# Antibody variants against a Solirubrobacterales cupin domain-containing protein

Target sequence: MTGFSTVNLLEIEDSTGDRAPGMEARFGRKHLNSRDLGVSLFRYAPNLRSPMAHSHREQEEAYVVVAGSGRVLLDDQVQDLHQWDVVRVAPEIVRAFEAGPNGLDIIAIGGPKPPEGDGVPGTAAWPDAQ

Starting antibody Fv, numbered sequentially along each chain: VH: QVQLQQSGAELMKPGASVKISCKATGYDFEESYVAWVKQRPGHGLEWIGEIASSYGSTNYNEKFKGKATFTADTSSNTAYMQLSSLTSEDSAVYYCARWDFLFYDFDYWGQGTTLTVSS VL: DIQMTQTTSSLSASLGDRVTISCRASQDIGKYRNWYQQKPDGTVKLLIYYEDKLYSGVPSRFSGSGSGTDYSLTISNLEQEDIATYFCQQGSLRPYTFGGGTKLEIK

Structure prediction before any mutation:
């Protein structure tokens, strides 16, 4: 076994199944056999506001916009997202995403995952109705 | 097709230990959490705790610390709960269920295992 | 711990009726409030998650709603197969907790 590995994120199973129409979540950590890095693909159909929000116990995350545009909610603040924007989010900040008219594709990058799990459910505080 | 198959009913004496199994099929067991739930007549449903199948890390309801011990075997896709120092208050139906970490719910349940503890 | 209270422990209704089962959380849990059906044979299935989202394969006569710490499950056009006990549950904070259940019987 070498010190490197390769996976195509689009070949990873979509973990949302049929429970989140218009959204995909493809988690690369296991498929890369990665000790210290999470690399995942999230895709949002045009105009979709994700119904779920979350924070983390320990992982700092960064999100790279690789296609489309949208907005991110960070606690109670909203920021516009454009292709190649990178957003760094401290663990405790609740985050949620909304796709623009052409959809939104994000690469999420996370640090080492704690043994007891890391995601924490949060409540999205969008200032406007969808 | 997701399925959680539990081991059969148990009749035990006070002071003994019992191990209940929960075999998963139809999904990626290593990417999941298995939770355990107790149901006694008149007490509703109580979450005992959970185990992360691939990491083996656990979260226990404080009420069940020292009573329940969870393990998981990824080679057989089976989670286990051991209950120790059994008393009549441990008589119940025990369920395993898959915790969905994206949606924060229990989306598939085992059929239940009845434990009877009598002297 | 967050208490989930279902004050109605049993309920009788006729086929075709609309029934509503209520649940109250002891504190704000956002929308991480779910409903489960337990059939008389012990089989448990998820019905509603995230307050009002219908789980895959659940008939559309089931719906969830809520306001503040109060929320409810509504079954429209009651059918024989809906004989079951219904539990609310919160997924917001460990330990995850369930309501005491509401047993539904057909007259």
């Amino acid at each position: 076994m070498t010190g490197f590995s390769t996976v195509n994120l689009l070949e990873i199973e979509d973990s949302t199944g049929d429970r989140a129409p218009g959204m995909e979540a493809r988690f690369g950590r296991k498929h890369l056999n990665s000790r210290d890095l999470g690399v995942s693909l999230f895709r949002y159909a045009p105009n979709l506001r994700s119904p779920m929000a979350h924070s983390h116990r320990e992982q700092e995350e960064a999100y790279v916009v690789v296609a489309g545009s949208g907005r991110v909610l960070l606690d109670d603040q909203v920021q516009d997202l454009h292709q190649w924007d990178v957003v760094r989010v401290a663990p405790e900040i609740v985050r949620a995403f909304e796709a623009g008219p052409n959809g939104l594709d994000i690469i999420a990058i996370g640090g080492p995952k704690p043994p007891e799990g890391d995601g924490v459910p949060g409540t999205a505080a969008w200032p406007d109705a969808q | 097709q997701v399925q959680l198959q539990q081991s059969g009913a148990e009749l035990m004496k006070p002071g003994a230990s019992v191990k209940i199994s929960c075999k998963a099929t139809g999904y990626d067991f290593e990417e999941s959490y298995v939770a355990w739930v107790k149901q006694r007549p008149g007490h509703g449903l109580e979450w005992i705790g959970e185990i992360a199948s691939s990491y083996g890390s656990t979260n226990y309801n404080e009420k069940f610390k020292g009573k329940a011990t969870f393990t998981a075997d990824t080679s057989s896709n089976t989670a286990y709960m051991q209950l120790s120092s059994l008393t009549s208050e441990d008589s119940a139906v025990y369920y395993c269920a898959r915790w969905d970490f994206l949606f924060y719910d229990f989306d598939y349940w085992g059929q239940g295992t009845t434990l009877t503890v009598s002297s | 711990d967050i208490q989930m209270t279902q004050t109605t422990s049993s309920l009788s209704a006729s086929l075709g009726d609309r029934v509503t089962i209520s649940c109250r959380a002891s504190q704000d849990i956002g929308k991480y409030r779910n409903w489960y059906q337990q059939k008389p044979d012990g089989t448990v299935k998820l019905l509603i998650y995230y307050e009002d989202k219908l789980y895959s394969g659940v008939p559309s006569r089931f719906s969830g709603s809520g306001s503040g710490t109060d929320y409810s499950l509504t079954i429209s056009n009651l059918e024989q197969e809906d004989i079951a006990t219904y539990f609310c549950q919160q997924g917001s904070l460990r330990p995850y907790t369930f309501g005491g259940g509401t047993k539904l019987e057909i007259k």

All structures and outcomes here come from computational prediction, and none has been checked by experiment.

## VH Y104W

VH Y104, in CDR-H3, rests against target P121. What does tryptophan do here?

The variant is superior by the score and becomes the working design. W104 reaches target G119 and V120 as well as P121, so its larger ring probably helps by covering more of this strand.

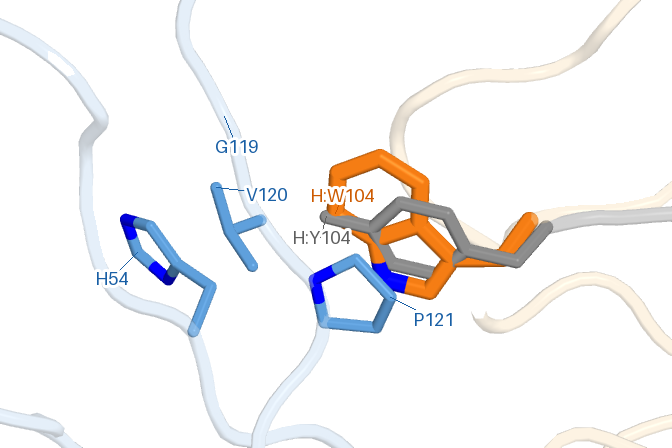
VH Y104W (old side chain gray, new orange) beside target H54, G119, V120 and P121 (blue). The close-ups each come from a single predicted structure, whose polar contacts are dashed; the text counts only contacts that most of the models share.

## VL Y49T

Framework residue VL Y49 lies against target R19 and M52 and hydrogen-bonds to the R19 backbone. Can threonine take its place?

The calculation strongly disfavors it, and Y49 stays. The model cannot place the antibody reliably, so the new contacts are unknown. Threonine is presumably too short to do the ring's work.

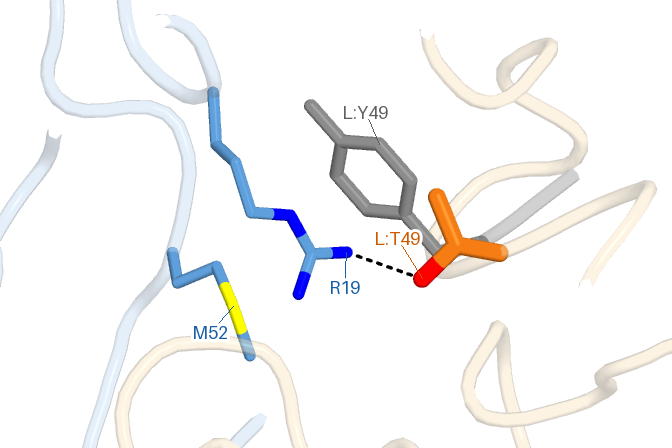
VL Y49T with target R19 and M52.

## VH S57H

In CDR-H2, VH S57 touches target P115 and hydrogen-bonds to its backbone. How does histidine compare?

It is predicted to be harmless but no better, and is not kept. H57 preserves both interactions and also touches target E116, which apparently adds little.

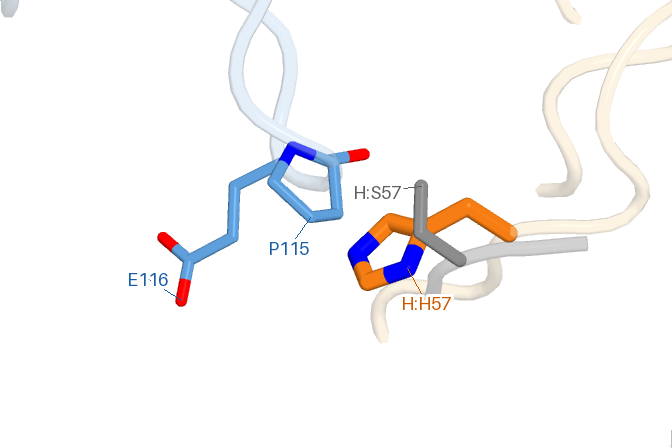
VH S57H with target P115 and E116.

## VH A52N/S57G

VH A52 only grazes target P115, while S57 bonds to that residue's backbone. What follows from changing both?

The pair is predicted to strengthen binding and is carried forward. N52 now makes the backbone hydrogen bond, and G57 just brushes target P115 and E116. The bond may be better placed from position 52, though neither replacement is tested alone.

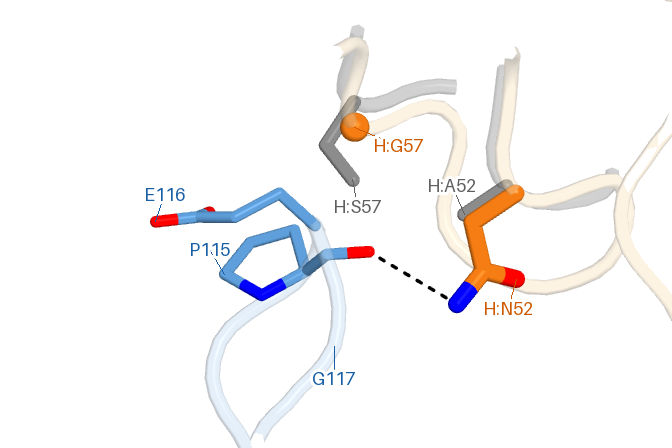
VH A52N/S57G with target P115, E116 and G117.

## VH D28K/D107A

VH D28 in CDR-H1 forms a salt bridge with target K30, and D107 in CDR-H3 forms one with target R19. How much do these charges matter?

The variant is about level by the score, so the working design stands. Both bridges vanish, leaving K28 faintly touching target E13 and A107 faintly touching R19. Other VH acids around K30 and R19 may make these aspartates dispensable.

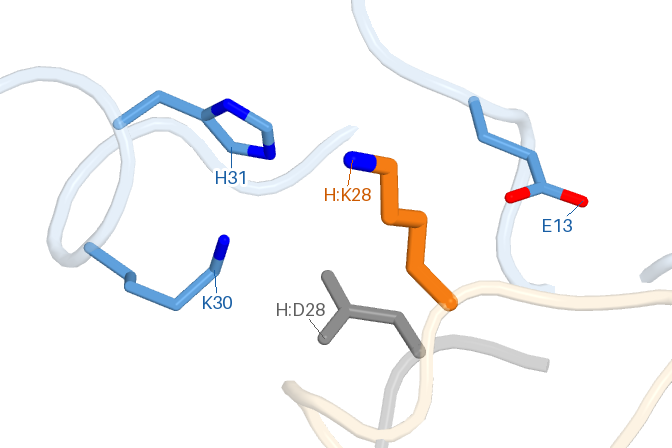
VH D28K with target E13, K30 and H31.

## VH Y33F and VL S92K

VH Y33 contacts target E116 and hydrogen-bonds to its backbone, while VL S92 skims target P121. What is the effect of these replacements?

The calculation favors them, and both are kept. F33 stays against E116 without the hydrogen bond, K92 lightly touches target P121 and T123, and VH Y55 loses target K113. These contacts do not explain the gain.

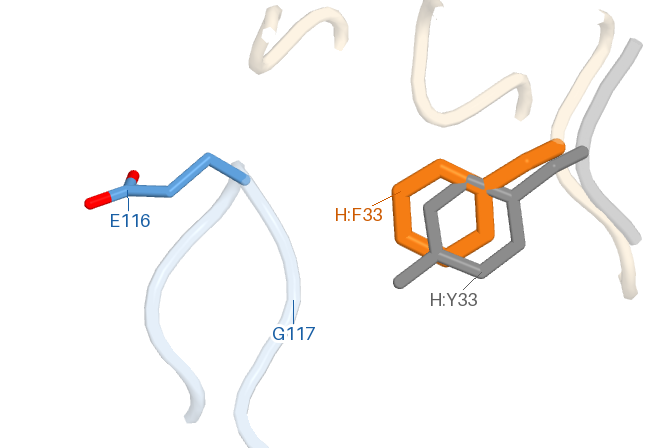
VH Y33F with target E116 and G117.

## VL Y49D

VL Y49 meets target R19 and M52 and bonds to the R19 backbone. How does an acid fare beside that arginine?

By the model, this variant is far less likely to bind, and it is dropped. D49 forms a salt bridge with R19 but loses the tyrosine's interactions. Taken with Y49T, this suggests that the position needs the ring's reach and surface more than a complementary charge.

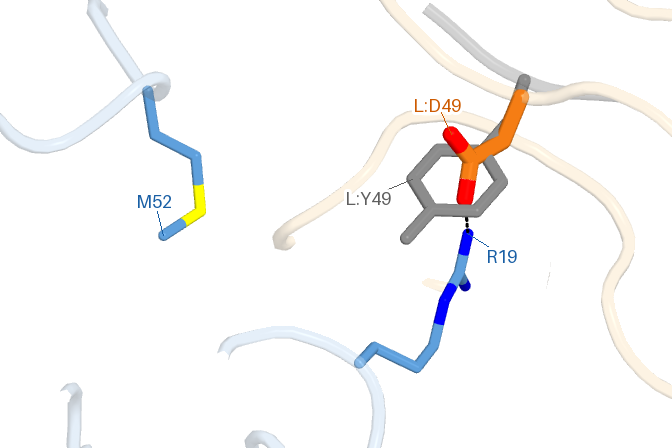
VL Y49D with target R19 and M52.

## VH D105A

VH D105, in CDR-H3, also forms a salt bridge with target R19. What happens with alanine?

The replacement is predicted to be harmful, so D105 remains. A105 has no lasting contact, VL Y49 slips off R19, and VH R98 ends up near R19's like charge. Despite a new bridge from VH E31 to target K113, D105 seems needed to balance and position R19.

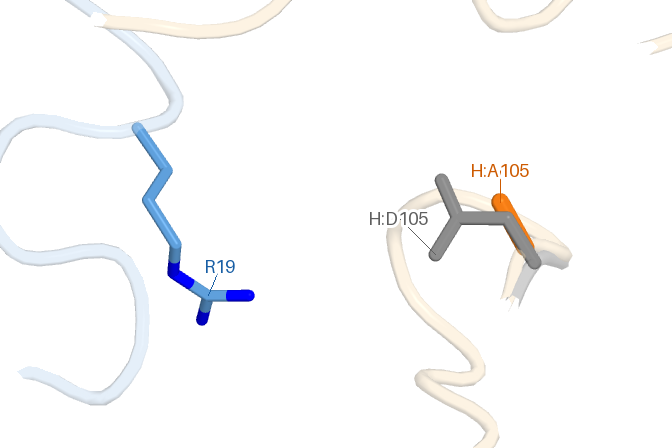
VH D105A with target R19.

## VH Y55F/N59G

In the working design's CDR-H2, VH Y55 leans on target P115 and N59 hydrogen-bonds to the target E116 backbone. What if both lose their polar groups?

The variant is far inferior by the score and is set aside. F55 merely grazes target R29, and G59 makes no stable contact. Losing hold of the P115–E116 loop is the likely cause, but either replacement could be responsible.

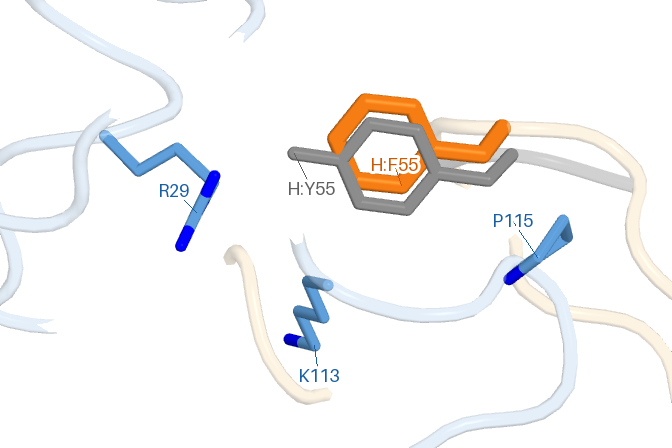
VH Y55F with target R29, K113 and P115.

## VH F103Y and VL G30P/Y32S

VH F103 sits against target R19, A20 and M52. In CDR-L1, VL G30 brushes target T123, while Y32 covers target M52, P121 and G122 and bonds to the A53 and G122 backbones. How does this combination fare?

It is predicted to weaken binding and is not adopted. Y103 gains a hydrogen bond to the target T16 backbone but loses A20, P30 still brushes T123, and S32 retains only a trace of contact with P121. New backbone bonds from VH W104 and VL Y50 do not compensate. Removing the Y32 ring is a plausible cause, though it is not isolated.

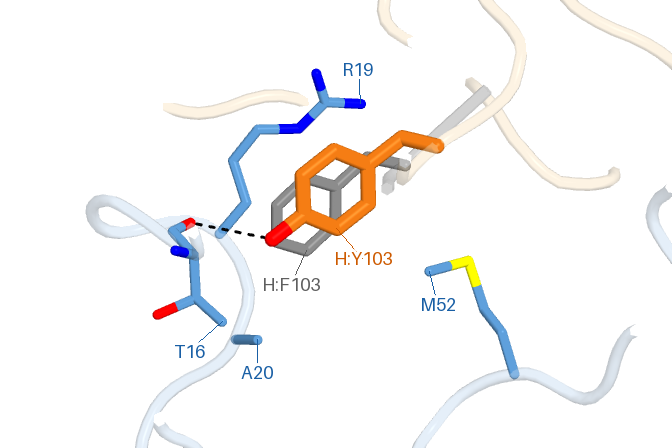
VH F103Y with target T16, R19, A20 and M52.

## VL R33V

VL R33, in CDR-L1, has no consistent contact with the target. Does valine make a difference?

It is predicted to be helpful and joins the working design. V33 makes no consistent contact either, so any benefit is presumably indirect, perhaps through the shape of the loop carrying VL Y32.

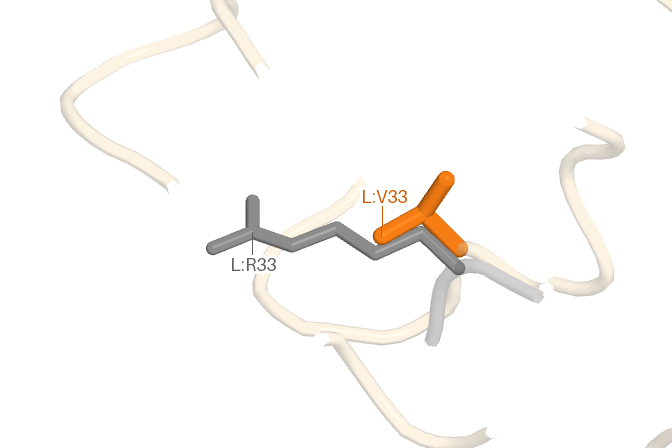
VL R33V, with no target residue close enough to be drawn.

## VL S56R

VL S56, in CDR-L2, is in slight contact with target D18. What does an opposite charge bring?

The calculation is indifferent, and S56 stays. R56 lies against D18 and forms a salt bridge, but the cost of ordering and desolvating an arginine may cancel the benefit.

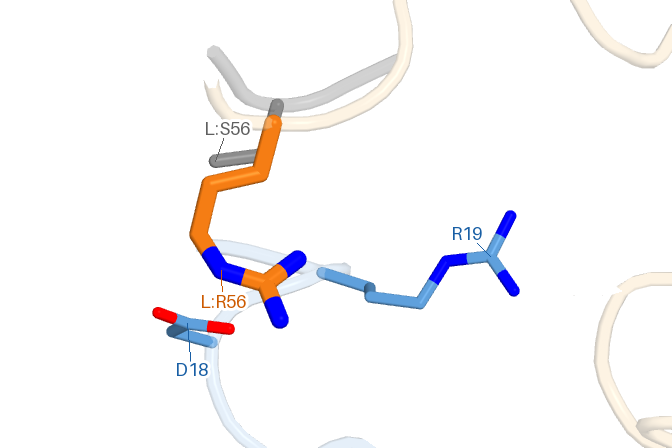
VL S56R with target D18 and R19.

## VH F103S

VH F103 nestles among target T16, R19, A20 and M52. How does a small polar residue do there?

The calculation disfavors serine, so F103 is retained. S103 hydrogen-bonds to R19 but gives up the ring's packing, while VH L102 loses target F27 and VH N52 loses its bond to target P115. A hydrogen bond seems a poor exchange for filling this site.

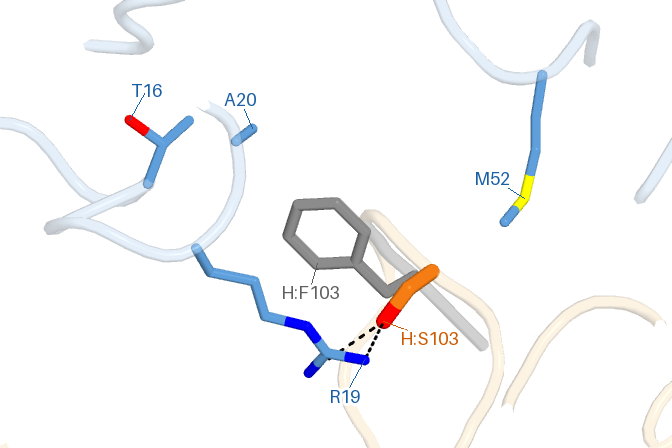
VH F103S with target T16, R19, A20 and M52.

## VH G57T/D105E

VH G57 lightly touches target P115 and E116, and D105 pairs with target R19. What comes of enlarging both?

Predicted binding is much weaker, and neither replacement is kept. T57 touches P115 and bonds to its backbone, and E105 preserves the salt bridge. However, VH F101 loses target F27, VH L102 loses target T16, and VL Y49 trades packing against R19 for a backbone bond. The longer acid may displace CDR-H3, although T57 could also contribute.

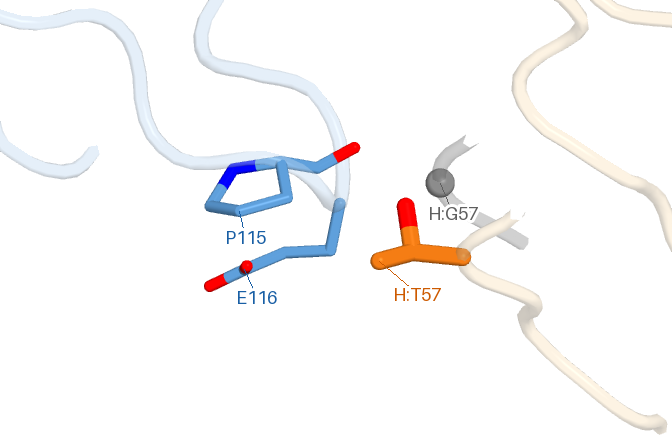
VH G57T with target P115 and E116.

## VH F103R and VL K92S

VH F103 fills the space by target T16, R19, A20 and M52, and VL K92 skims target P121 and T123. What happens with arginine at the first position and the original serine at the second?

The pair is predicted to be very harmful, leaving the working design unchanged. R103 touches R19 and M52 and bonds to the R19 backbone, but brings positive charges together. VH L102 loses target S15 and F27, while S92 still skims P121. Repulsion and disturbed packing are likely causes, though the reversion may share the blame.

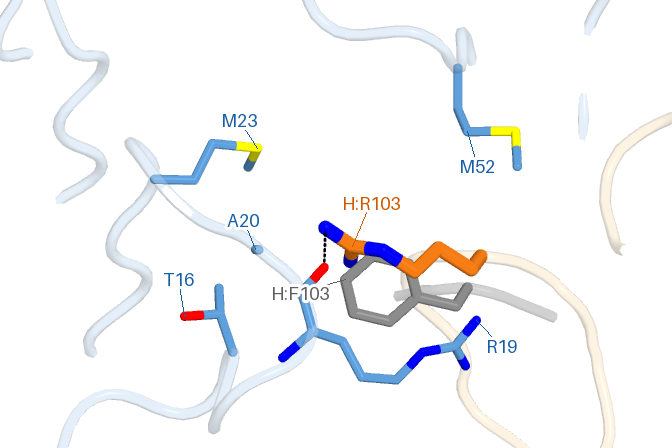
VH F103R with target T16, R19, A20, M23 and M52.

## VH S54Y and VL G30I/Y55L

VH S54 grazes target K30, VL G30 has no persistent contact, and VL Y55 rests on target R19. What do these replacements do together?

The model finds the variant more likely to bind, and all are kept. Y54 lies against K30, I30 reaches target G122, and L55 maintains contact with R19. VH N52 loses its bond to target P115, and VL Y49 loses target M52. Added packing probably outweighs those losses, but no single replacement can be credited.

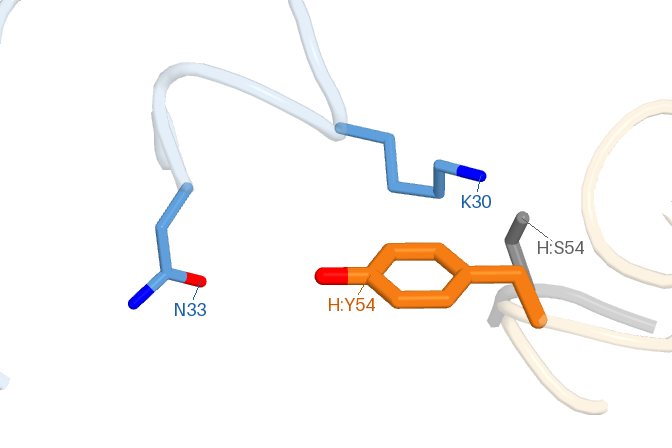
VH S54Y with target K30 and N33.

## The final design

This last variant is the best overall, far superior to the start by the score and with a confidently predicted interface. It carries VH Y33F/A52N/S54Y/S57G/Y104W and VL G30I/R33V/Y55L/S92K.

Final sequence: VH: QVQLQQSGAELMKPGASVKISCKATGYDFEESFVAWVKQRPGHGLEWIGEINSYYGGTNYNEKFKGKATFTADTSSNTAYMQLSSLTSEDSAVYYCARWDFLFWDFDYWGQGTTLTVSS VL: DIQMTQTTSSLSASLGDRVTISCRASQDIIKYVNWYQQKPDGTVKLLIYYEDKLLSGVPSRFSGSGSGTDYSLTISNLEQEDIATYFCQQGKLRPYTFGGGTKLEIK

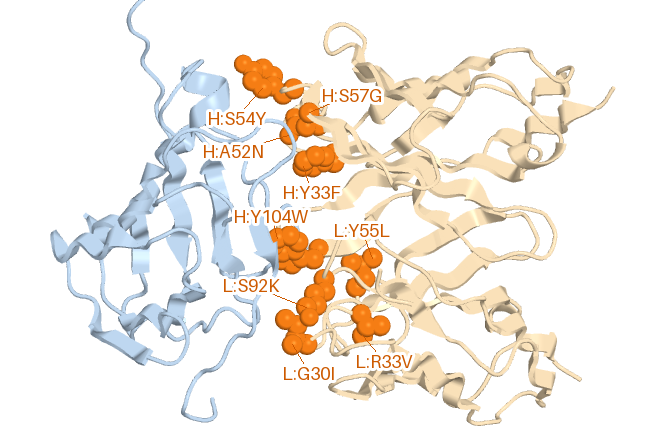
The final complex, with the target pale blue, the binder pale orange and side chains that differ from the start as orange spheres.

## What the predictions favor

Around target R19 and M52, the predictions favor tyrosine at VL 49, phenylalanine at VH 103 and aspartate at VH 105. Along target G119–G122, they favor tryptophan at VH 104 and, less certainly, tyrosine at VL 32. VH F101 and L102 supply hydrophobic contact with target F27, which several disfavored variants partly lose.

Evidence from combined replacements supports keeping VH Y55 and N59 against the target's P115–E116 loop and placing bulkier side chains at VH 54 and VL 30. Away from the target, VL 33 prefers valine to arginine.

The calculations argue against swapping the central rings for small polar or charged residues, removing the VH 105 acid and, more tentatively, lengthening that acid or putting a positive charge beside target R19. Salt bridges from VH 28, VH 107 and VL 56 appear to matter little.